Engineer: The target is an EF-1-gamma C-terminal domain-containing protein from Mesangiospermae.

Target sequence: MYDPEGYSLWFCDYKYNDENTVSFVTMNKVGGFLQRMDLCRKYAFGKMLVIGSEPPFKVKGLWLFRGQEIPKFIMDEVYDMELYEWTKVDISDEAQKERVSAMIEDQEPFEGEALLDAKCFK

Starting nanobody: EVQLVESGGGLVQPGGSLTLSCAASGFTFSSFFMAWYRQAPGKKRELVAGILDTGAALYMDSVKGRFTISRDNAKNSVYLQMNSLRAEDTAVYYCAALDLSGNGYEYWGQGTLVTVSS

Modelled complex:
């Protein structure tokens, strides 16, 4: 079967990491985001990492969406989407491909820092 | 012509194992993200596992530790080793090839049925 829409892969980086001062609160924030993304389960796959051994903790993710752009209904319905900077992955770029692989594999250290938590969305 | 041909499905008892295979032709296999999706009766199709050209593999949470995806770029094949099968794993399993370069297309096989029942 042939489908010209395809899929796109996206990095997300939390914009306000300086507010992530308590590790379990940061992890719960990610959990809530994944729970709210349940409305798009059939259109997306996602991976979210909580990074750091000390505050502020960083949140970074990798998401696979159906189509070449993030679906508008997700941007409209899931408020968390505004809190992340979204960057479409160029898989032909070797540095970006390496980062994708590291995120998929729960690489520790991640970008030189401790990996505190990793959660998958399907 | 692009083809993805799944094989290895069948009837298996709970706790059993199966290996699914997908033979690919008609495209540059080694550059594609390869994935297994499944669709249970009355449910929507869902991603089960995927594997990058580098061999980095991802899994839905409910199959982690039980399923293993692998690829053999020399044979243009992708595999799904399914262990500790459960009734909820019953579905038609589809092989998919996804071009993630932003100009990409997706290709799908016709599916192979896995039934987990005593």
């Amino acid at each position: 079967m042939y489908d010209p829409e395809g899929y796109s892969l996206w990095f997300c980086d939390y914009k306000y990491n300086d507010e992530n001062t308590v590790s379990f609160v940061t992890m719960n924030k990610v959990g809530g985001f994944l729970q709210r993304m349940d409305l798009c389960r059939k259109y997306a796959f996602g991976k979210m990492l909580v990074i750091g051994s000390e505050p502020p903790f960083k949140v970074k993710g990798l998401w696979l969406f159906r189509g070449q752009e993030i679906p508008k209904f997700i941007m409209d319905e899931v408020y968390d989407m505004e809190l992340y900077e979204w960057t479409k992955v160029d898989i032909s770029d070797e540095a970006q491909k390496e980062r994708v692989s590291a995120m998929i594999e729960d690489q520790e250290p991640f970008e030189g820092e401790a990996l505190l938590d990793a959660k998958c969305f399907k | 012509e692009v083809q993805l041909v799944e094989s290895g499905g069948g009837l298996v008892q709970p706790g059993g194992s199966l290996t699914l295979s997908c033979a690919a032709s008609g495209f540059t296999f080694s550059s594609f993200f390869m994935a297994w999706y499944r669709q249970a009766p009355g449910k929507k199709r869902e991603l089960v596992a995927g594997i990058l050209d580098t061999g980095a593999a991802l899994y839905m949470d409910s199959v982690k530790g039980r399923f293993t995806i692998s690829r053999d770029n020399a044979k243009n094949s992708v595999y799904l080793q399914m262990n500790s099968l459960r009734a909820e794993d019953t579905a038609v399993y589809y092989c998919a090839a996804l071009d993630l370069s932003g100009n990409g297309y997706e290709y799908w096989g016709q599916g192979t049925l896995v039934t987990v029942s005593s």

Analyst: Every structure and binding outcome here is a computational prediction, not a measurement.

Engineer: Is the L58F, G102L, Y105K variant a predicted gain or loss for binding?

Analyst: Seemingly a loss, so the starting design stays. Neither can be placed reliably on the target, so contacts cannot explain the difference.

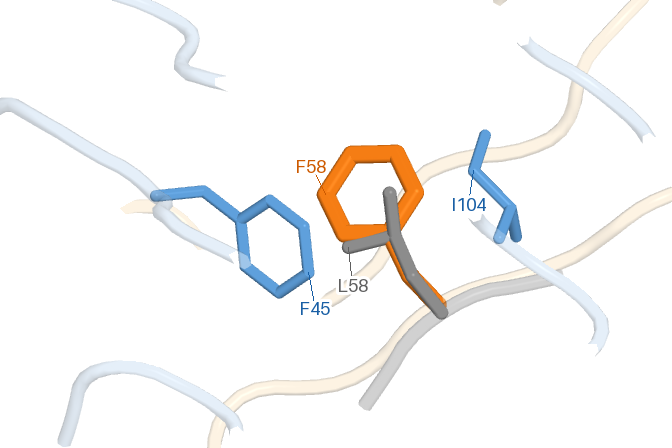
L58F near target Phe45 and Ile104, with the old side chain gray, the new one orange and target residues blue. Here and below, any dashes link polar atoms that lie close in one sampled model; only those that persist from model to model count as bonds in the text.

Engineer: Is E106A predicted to bind more strongly than the starting design?

Analyst: Yes, far more strongly, and it becomes the current lead. The nanobody now has a well-defined pose, with Ala106 in CDR3 resting against target Asp3 and their backbones hydrogen bonded. The glutamate was probably too large here or repelled that aspartate.

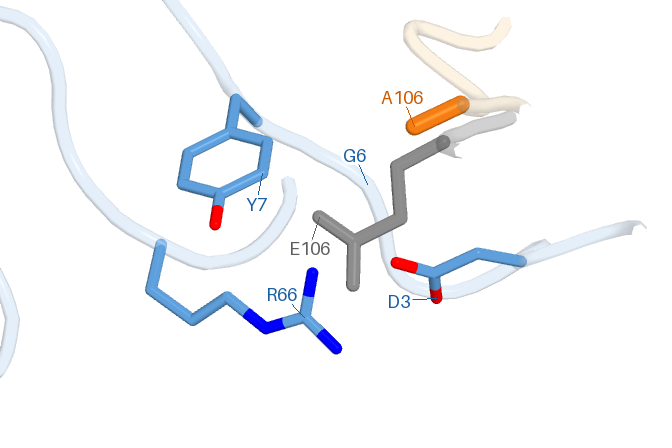
E106A beside target Asp3, Gly6 and Tyr7.

Engineer: Claim: adding D99G, L100R and Y105E improves predicted binding. Agree or disagree?

Analyst: Disagree; it is predicted to bind far worse, with no reliable pose. In the current lead's CDR3, Asp99 grazes target Tyr7, Leu100 nestles among target Tyr7, Leu9, Leu64 and Ile91, and Tyr105 meets target Tyr2. New charges probably suit these largely nonpolar contacts poorly.

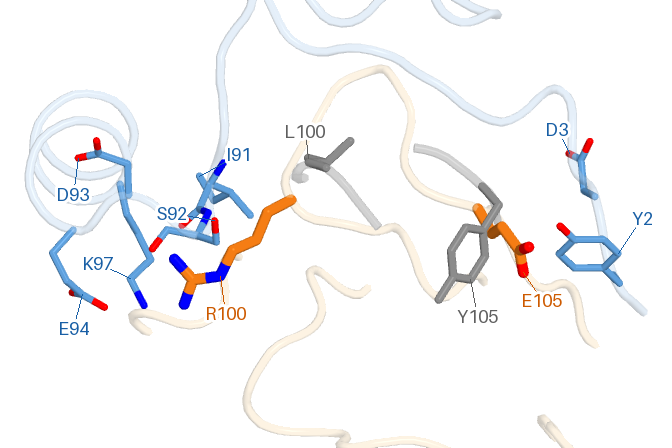
L100R and Y105E overlaid on the current lead's pose, near target Tyr2 and Ile91.

Engineer: Would ordering L52D, Y59E and S101Q give me a better binder?

Analyst: No, a far worse one is predicted, without a settled pose. Binder Tyr59 and Ser101 make only light contact, but Leu52 in CDR2 sits against target Ile91, Val100, Ser101 and Ile104. Burying aspartate there is the likeliest cost.

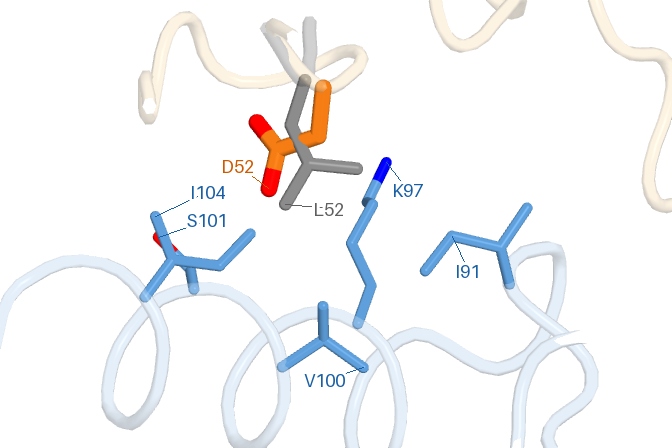
L52D overlaid on the current lead's pose, near target Ile91, Val100 and Ile104.

Engineer: Is L52G with D53N and A56P a gain or a loss?

Analyst: A large predicted loss, and the placement turns uncertain. CDR2 gives up the Leu52 side chain and Asp53's salt bridge to target Lys97, while proline may distort the loop where Ala56 meets the target helix. Any of these could contribute.

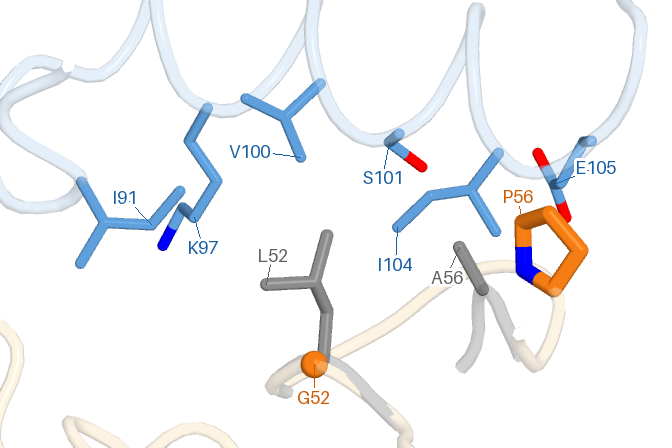
A56P and L52G overlaid on the current lead's pose, near target Val100, Ile104 and Glu105.

Engineer: Is G104F a stronger binder than the current lead?

Analyst: No, it is modelled as far weaker, with no dependable pose. The backbone of binder Gly104 hydrogen bonds to target Tyr7 and Gln68. That close approach may need glycine's small size or flexibility.

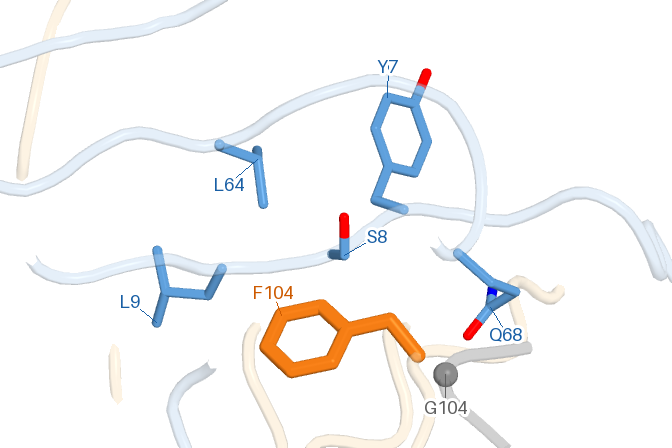
G104F beside target Tyr7, Leu9 and Gln68.

Engineer: Claim: S101T, G104L and A106D make a better binder. Agree?

Analyst: Disagree; predicted binding is far worse and the pose is unresolved. Binder Ser101 only brushes target Asp90, Ile91 and Ser92. Likelier causes are leucine crowding the glycine site and the new aspartate facing target Asp3.

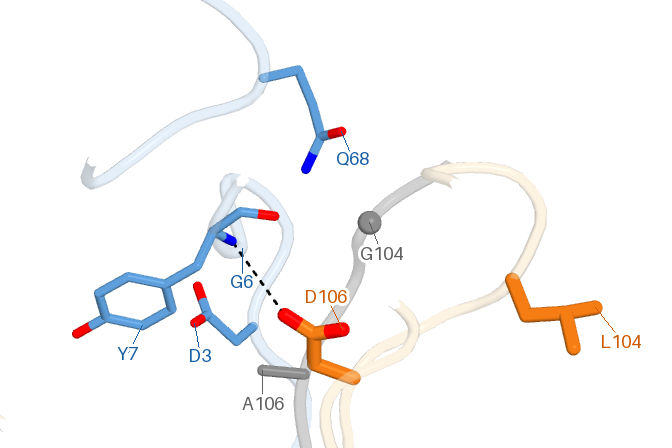
A106D and G104L near target Asp3, Tyr7 and Gln68.

Engineer: Would L100Q, G104E and Y105M give me a better binder?

Analyst: No, expect a far worse one, with no clear placement. Glutamine makes a hydrophobic anchor polar, glutamate replaces the close-fitting glycine, and methionine removes the ring against target Tyr2. Their effects cannot be separated.

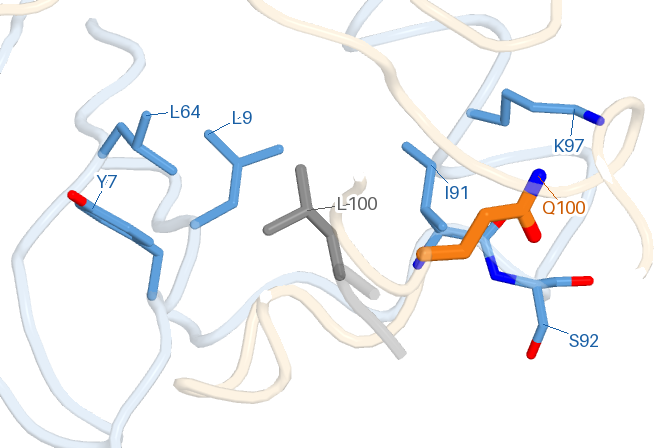
L100Q overlaid on the current lead's pose, among target Tyr7, Leu9, Leu64 and Ile91.

Engineer: Is Y105K alone a gain or a loss?

Analyst: A large computed loss. The tyrosine lies against target Tyr2, whereas lysine only skims target Asp3 and Gly6. Binder Gly104 also loses its hydrogen bond to target Gln68, suggesting that this loop sits less snugly.

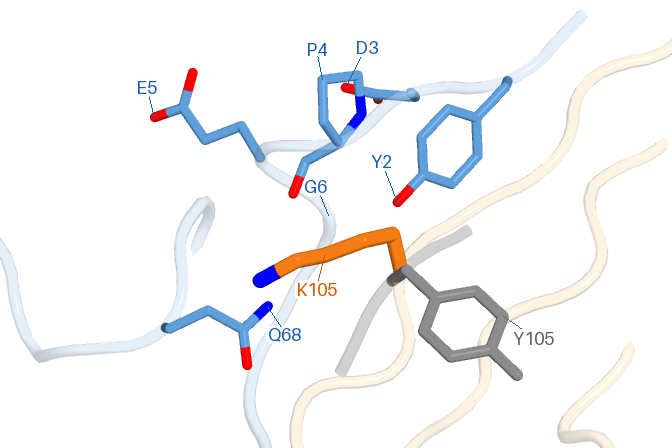
Y105K near target Tyr2, Asp3, Gly6 and Gln68.

Engineer: Is the L52F, S101P, Y107V variant stronger than the current lead?

Analyst: No, it is predicted to be weaker. Binder Phe52 reaches target Leu9 but leaves Ile91, which binder Pro101 now contacts. Val107 gives up the tyrosine's contact with target Tyr2. Binder Leu100 also loses its packing against target Tyr7 and Ile91 and its backbone bond to the latter, which may outweigh the new contacts.

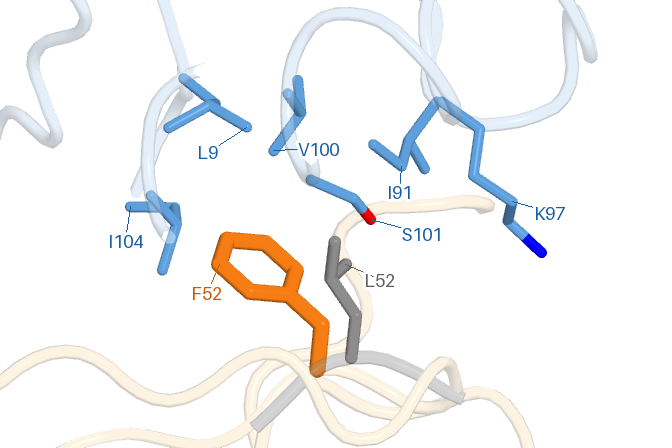
L52F among target Leu9, Ile91, Val100 and Ile104.

Engineer: Claim: T54S, D99E and Y105K improve on the current lead. Agree?

Analyst: Disagree; modelled binding is far worse. Binder Thr54 touches target Lys97 and hydrogen bonds to target Ser101, and serine keeps neither interaction. Binder Glu99 still grazes target Tyr7, and Lys105 retains contact with target Tyr2 here. The visible damage is in CDR2, though it may not be the whole cause.

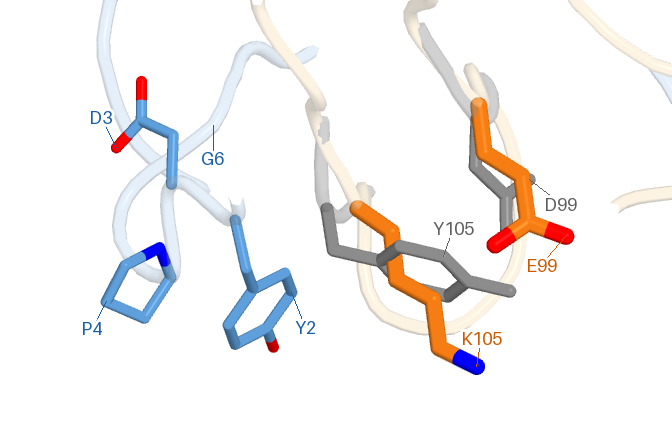
Y105K and D99E with target Tyr2, Asp3 and Pro4.

Engineer: Would ordering S31M, L58F and G104Y get me a better binder?

Analyst: No, a far worse one by prediction, lacking a reliable pose. Ser31 in CDR1 hardly meets the target, while Leu58 in CDR2 fits against target Phe45 and Ile104. Phenylalanine may crowd that patch, and losing binder Gly104 is again suspect.

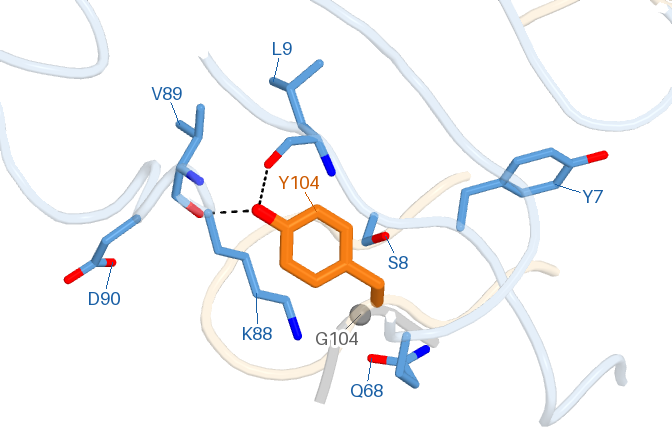
G104Y near target Tyr7, Gln68 and Lys88.

Engineer: Is L100T with N103P and A106F a gain or a loss?

Analyst: A large predicted loss, with no settled placement. Threonine shortens the hydrophobic anchor, proline constrains CDR3 near target Gln68, and phenylalanine adds bulk beside target Asp3. Each could disturb the loop's backbone hydrogen bonds.

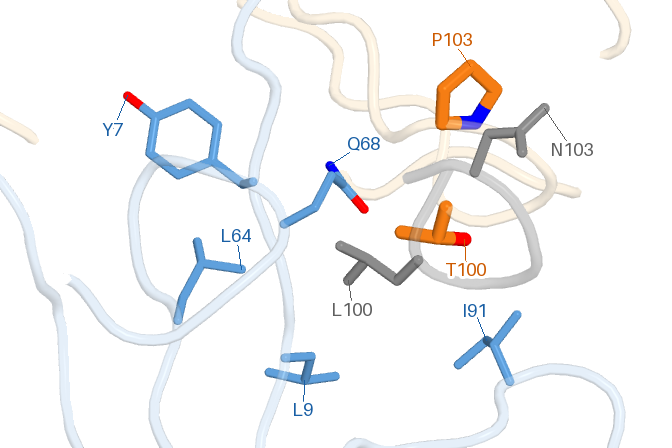
L100T and N103P near target Tyr7, Gln68 and Ile91.

Engineer: Is the L58I, L100W, Y107F variant stronger?

Analyst: No, it is computed to be far weaker, and its pose is uncertain. All the new side chains are hydrophobic, so shape probably matters too. Tryptophan may be too big for binder Leu100's site, though it is not tested alone.

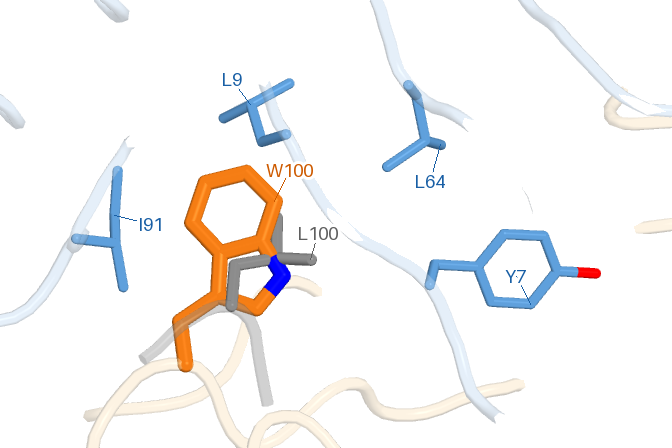
L100W overlaid on the current lead's pose, among target Tyr7, Leu9, Leu64 and Ile91.

Engineer: Claim: T54S, A57T and A106D bind better. Agree?

Analyst: Disagree; the prediction is far worse, with no clear pose. Binder Ala57 only brushes target Ile104. More plausibly, serine weakens Thr54's hold on the target helix and aspartate restores a negative charge beside target Asp3.

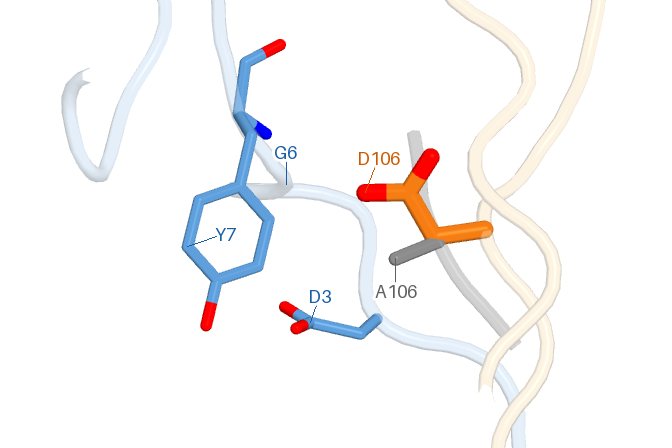
A106D overlaid on the current lead's pose, beside target Asp3, Gly6 and Tyr7.

Engineer: Would S31I, A57G and S101D give me a better binder?

Analyst: No, expect a far worse one. Binder Ile31 and Gly57 offer little contact. Asp101 hydrogen bonds to target Ser92's backbone but sits near the like charge of target Asp90. Binder Leu100 loses its contact with target Tyr7 and its backbone bond to Ile91. Extra packing by binder Tyr105 and Ala106 apparently cannot compensate.

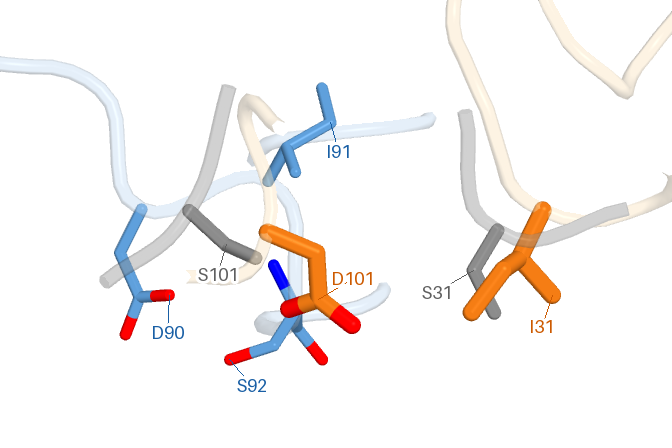
S101D and S31I with target Asp90, Ile91 and Ser92.

Engineer: Is A56Y a gain or a loss?

Analyst: A large modelled loss, leaving no dependable pose. Binder Ala56 tucks against target Ser101, Ile104 and Glu105, where the helix probably leaves no room for a ring.

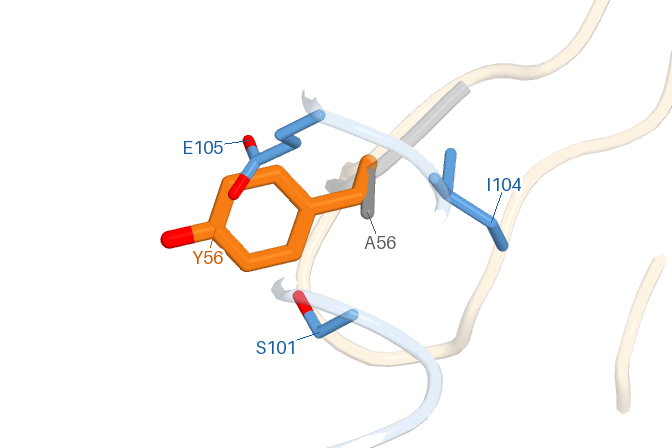
A56Y overlaid on the current lead's pose, against target Ser101, Ile104 and Glu105.

Engineer: Is Y107S stronger than the current lead?

Analyst: No, it is predicted to be about equivalent, so it is not kept. Serine loses the contact with target Tyr2, and binder Lys44 nears the like charge of target Lys42. New packing of binder Tyr105 on target Pro4 and binder Ala106 on target Tyr7 may offset that.

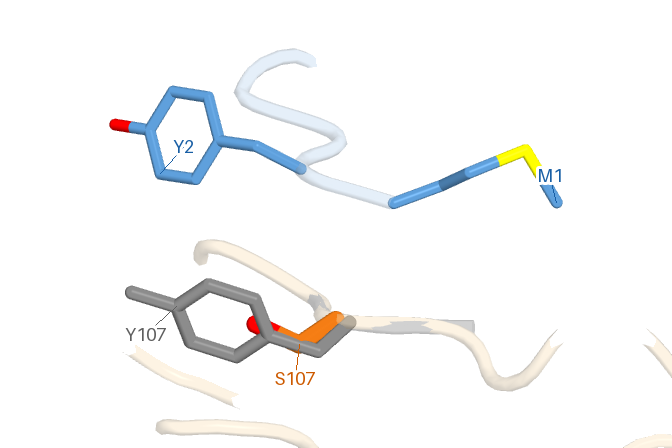
Y107S beside target Met1 and Tyr2.

Engineer: Claim: S101T, G102L and Y105K make a better binder. Agree?

Analyst: Agree, it is predicted to bind better and becomes the current lead. Binder Ser101 and Gly102 make only glancing contacts, whereas Thr101 rests on target Ser92 and Leu102 lies against target Lys88 and Asp90. Lys105 keeps the contact with target Tyr2, adds Pro4 and hydrogen bonds to that proline's backbone. Since Y105K alone fares badly, its neighbours probably help seat the loop.

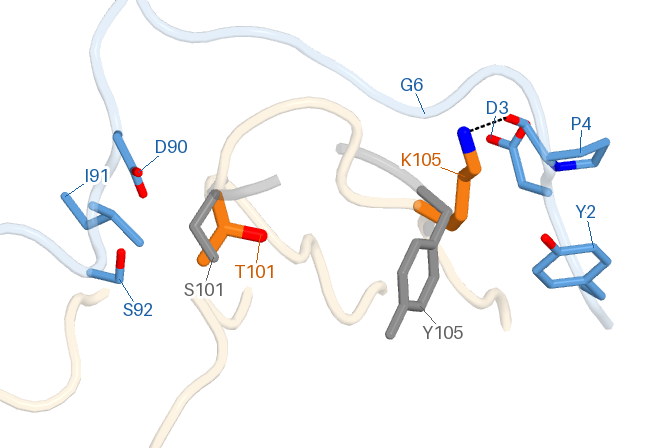
Y105K and S101T near target Tyr2, Pro4 and Ser92.

Engineer: Which design is best overall?

Analyst: That one, carrying S101T, G102L, Y105K and E106A. It has a confidently modelled interface and far better predicted binding than the start.

Final sequence: EVQLVESGGGLVQPGGSLTLSCAASGFTFSSFFMAWYRQAPGKKRELVAGILDTGAALYMDSVKGRFTISRDNAKNSVYLQMNSLRAEDTAVYYCAALDLTLNGKAYWGQGTLVTVSS

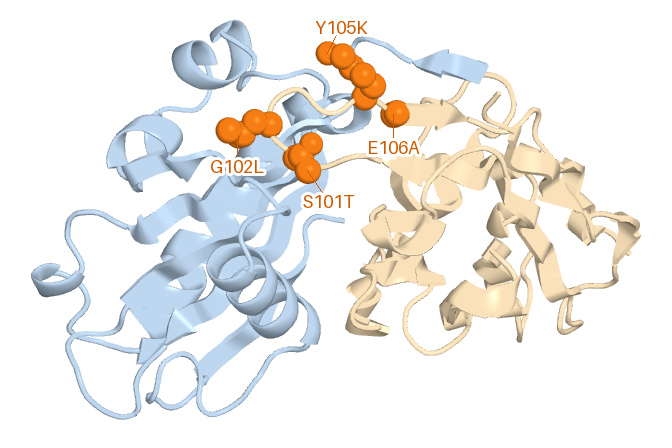
The final complex, with the target pale blue, the binder pale orange and the side chains changed from the start as orange spheres.

Engineer: What does this target want from a binder?

Analyst: The predictions favor leucine-sized hydrophobic side chains at binder positions 52, 58 and 100, covering the target surface around Leu9, Phe45, Ile91 and Ile104. Along the target helix, they favor binder Asp53 for its salt bridge, Thr54 for its hydrogen bond and a small Ala56.

In CDR3, they favor Gly104 and Ala106, which seem to let the backbone approach and hydrogen bond. Thr101, Leu102 and Lys105 help as a set, while position 107 tolerates serine. They argue against bulk at binder positions 56 and 104. Less certainly, because those mutations come in combinations, they argue against polar replacements at 52 and 100, and acidic residues at 101 and 106, which face target Asp90 and Asp3.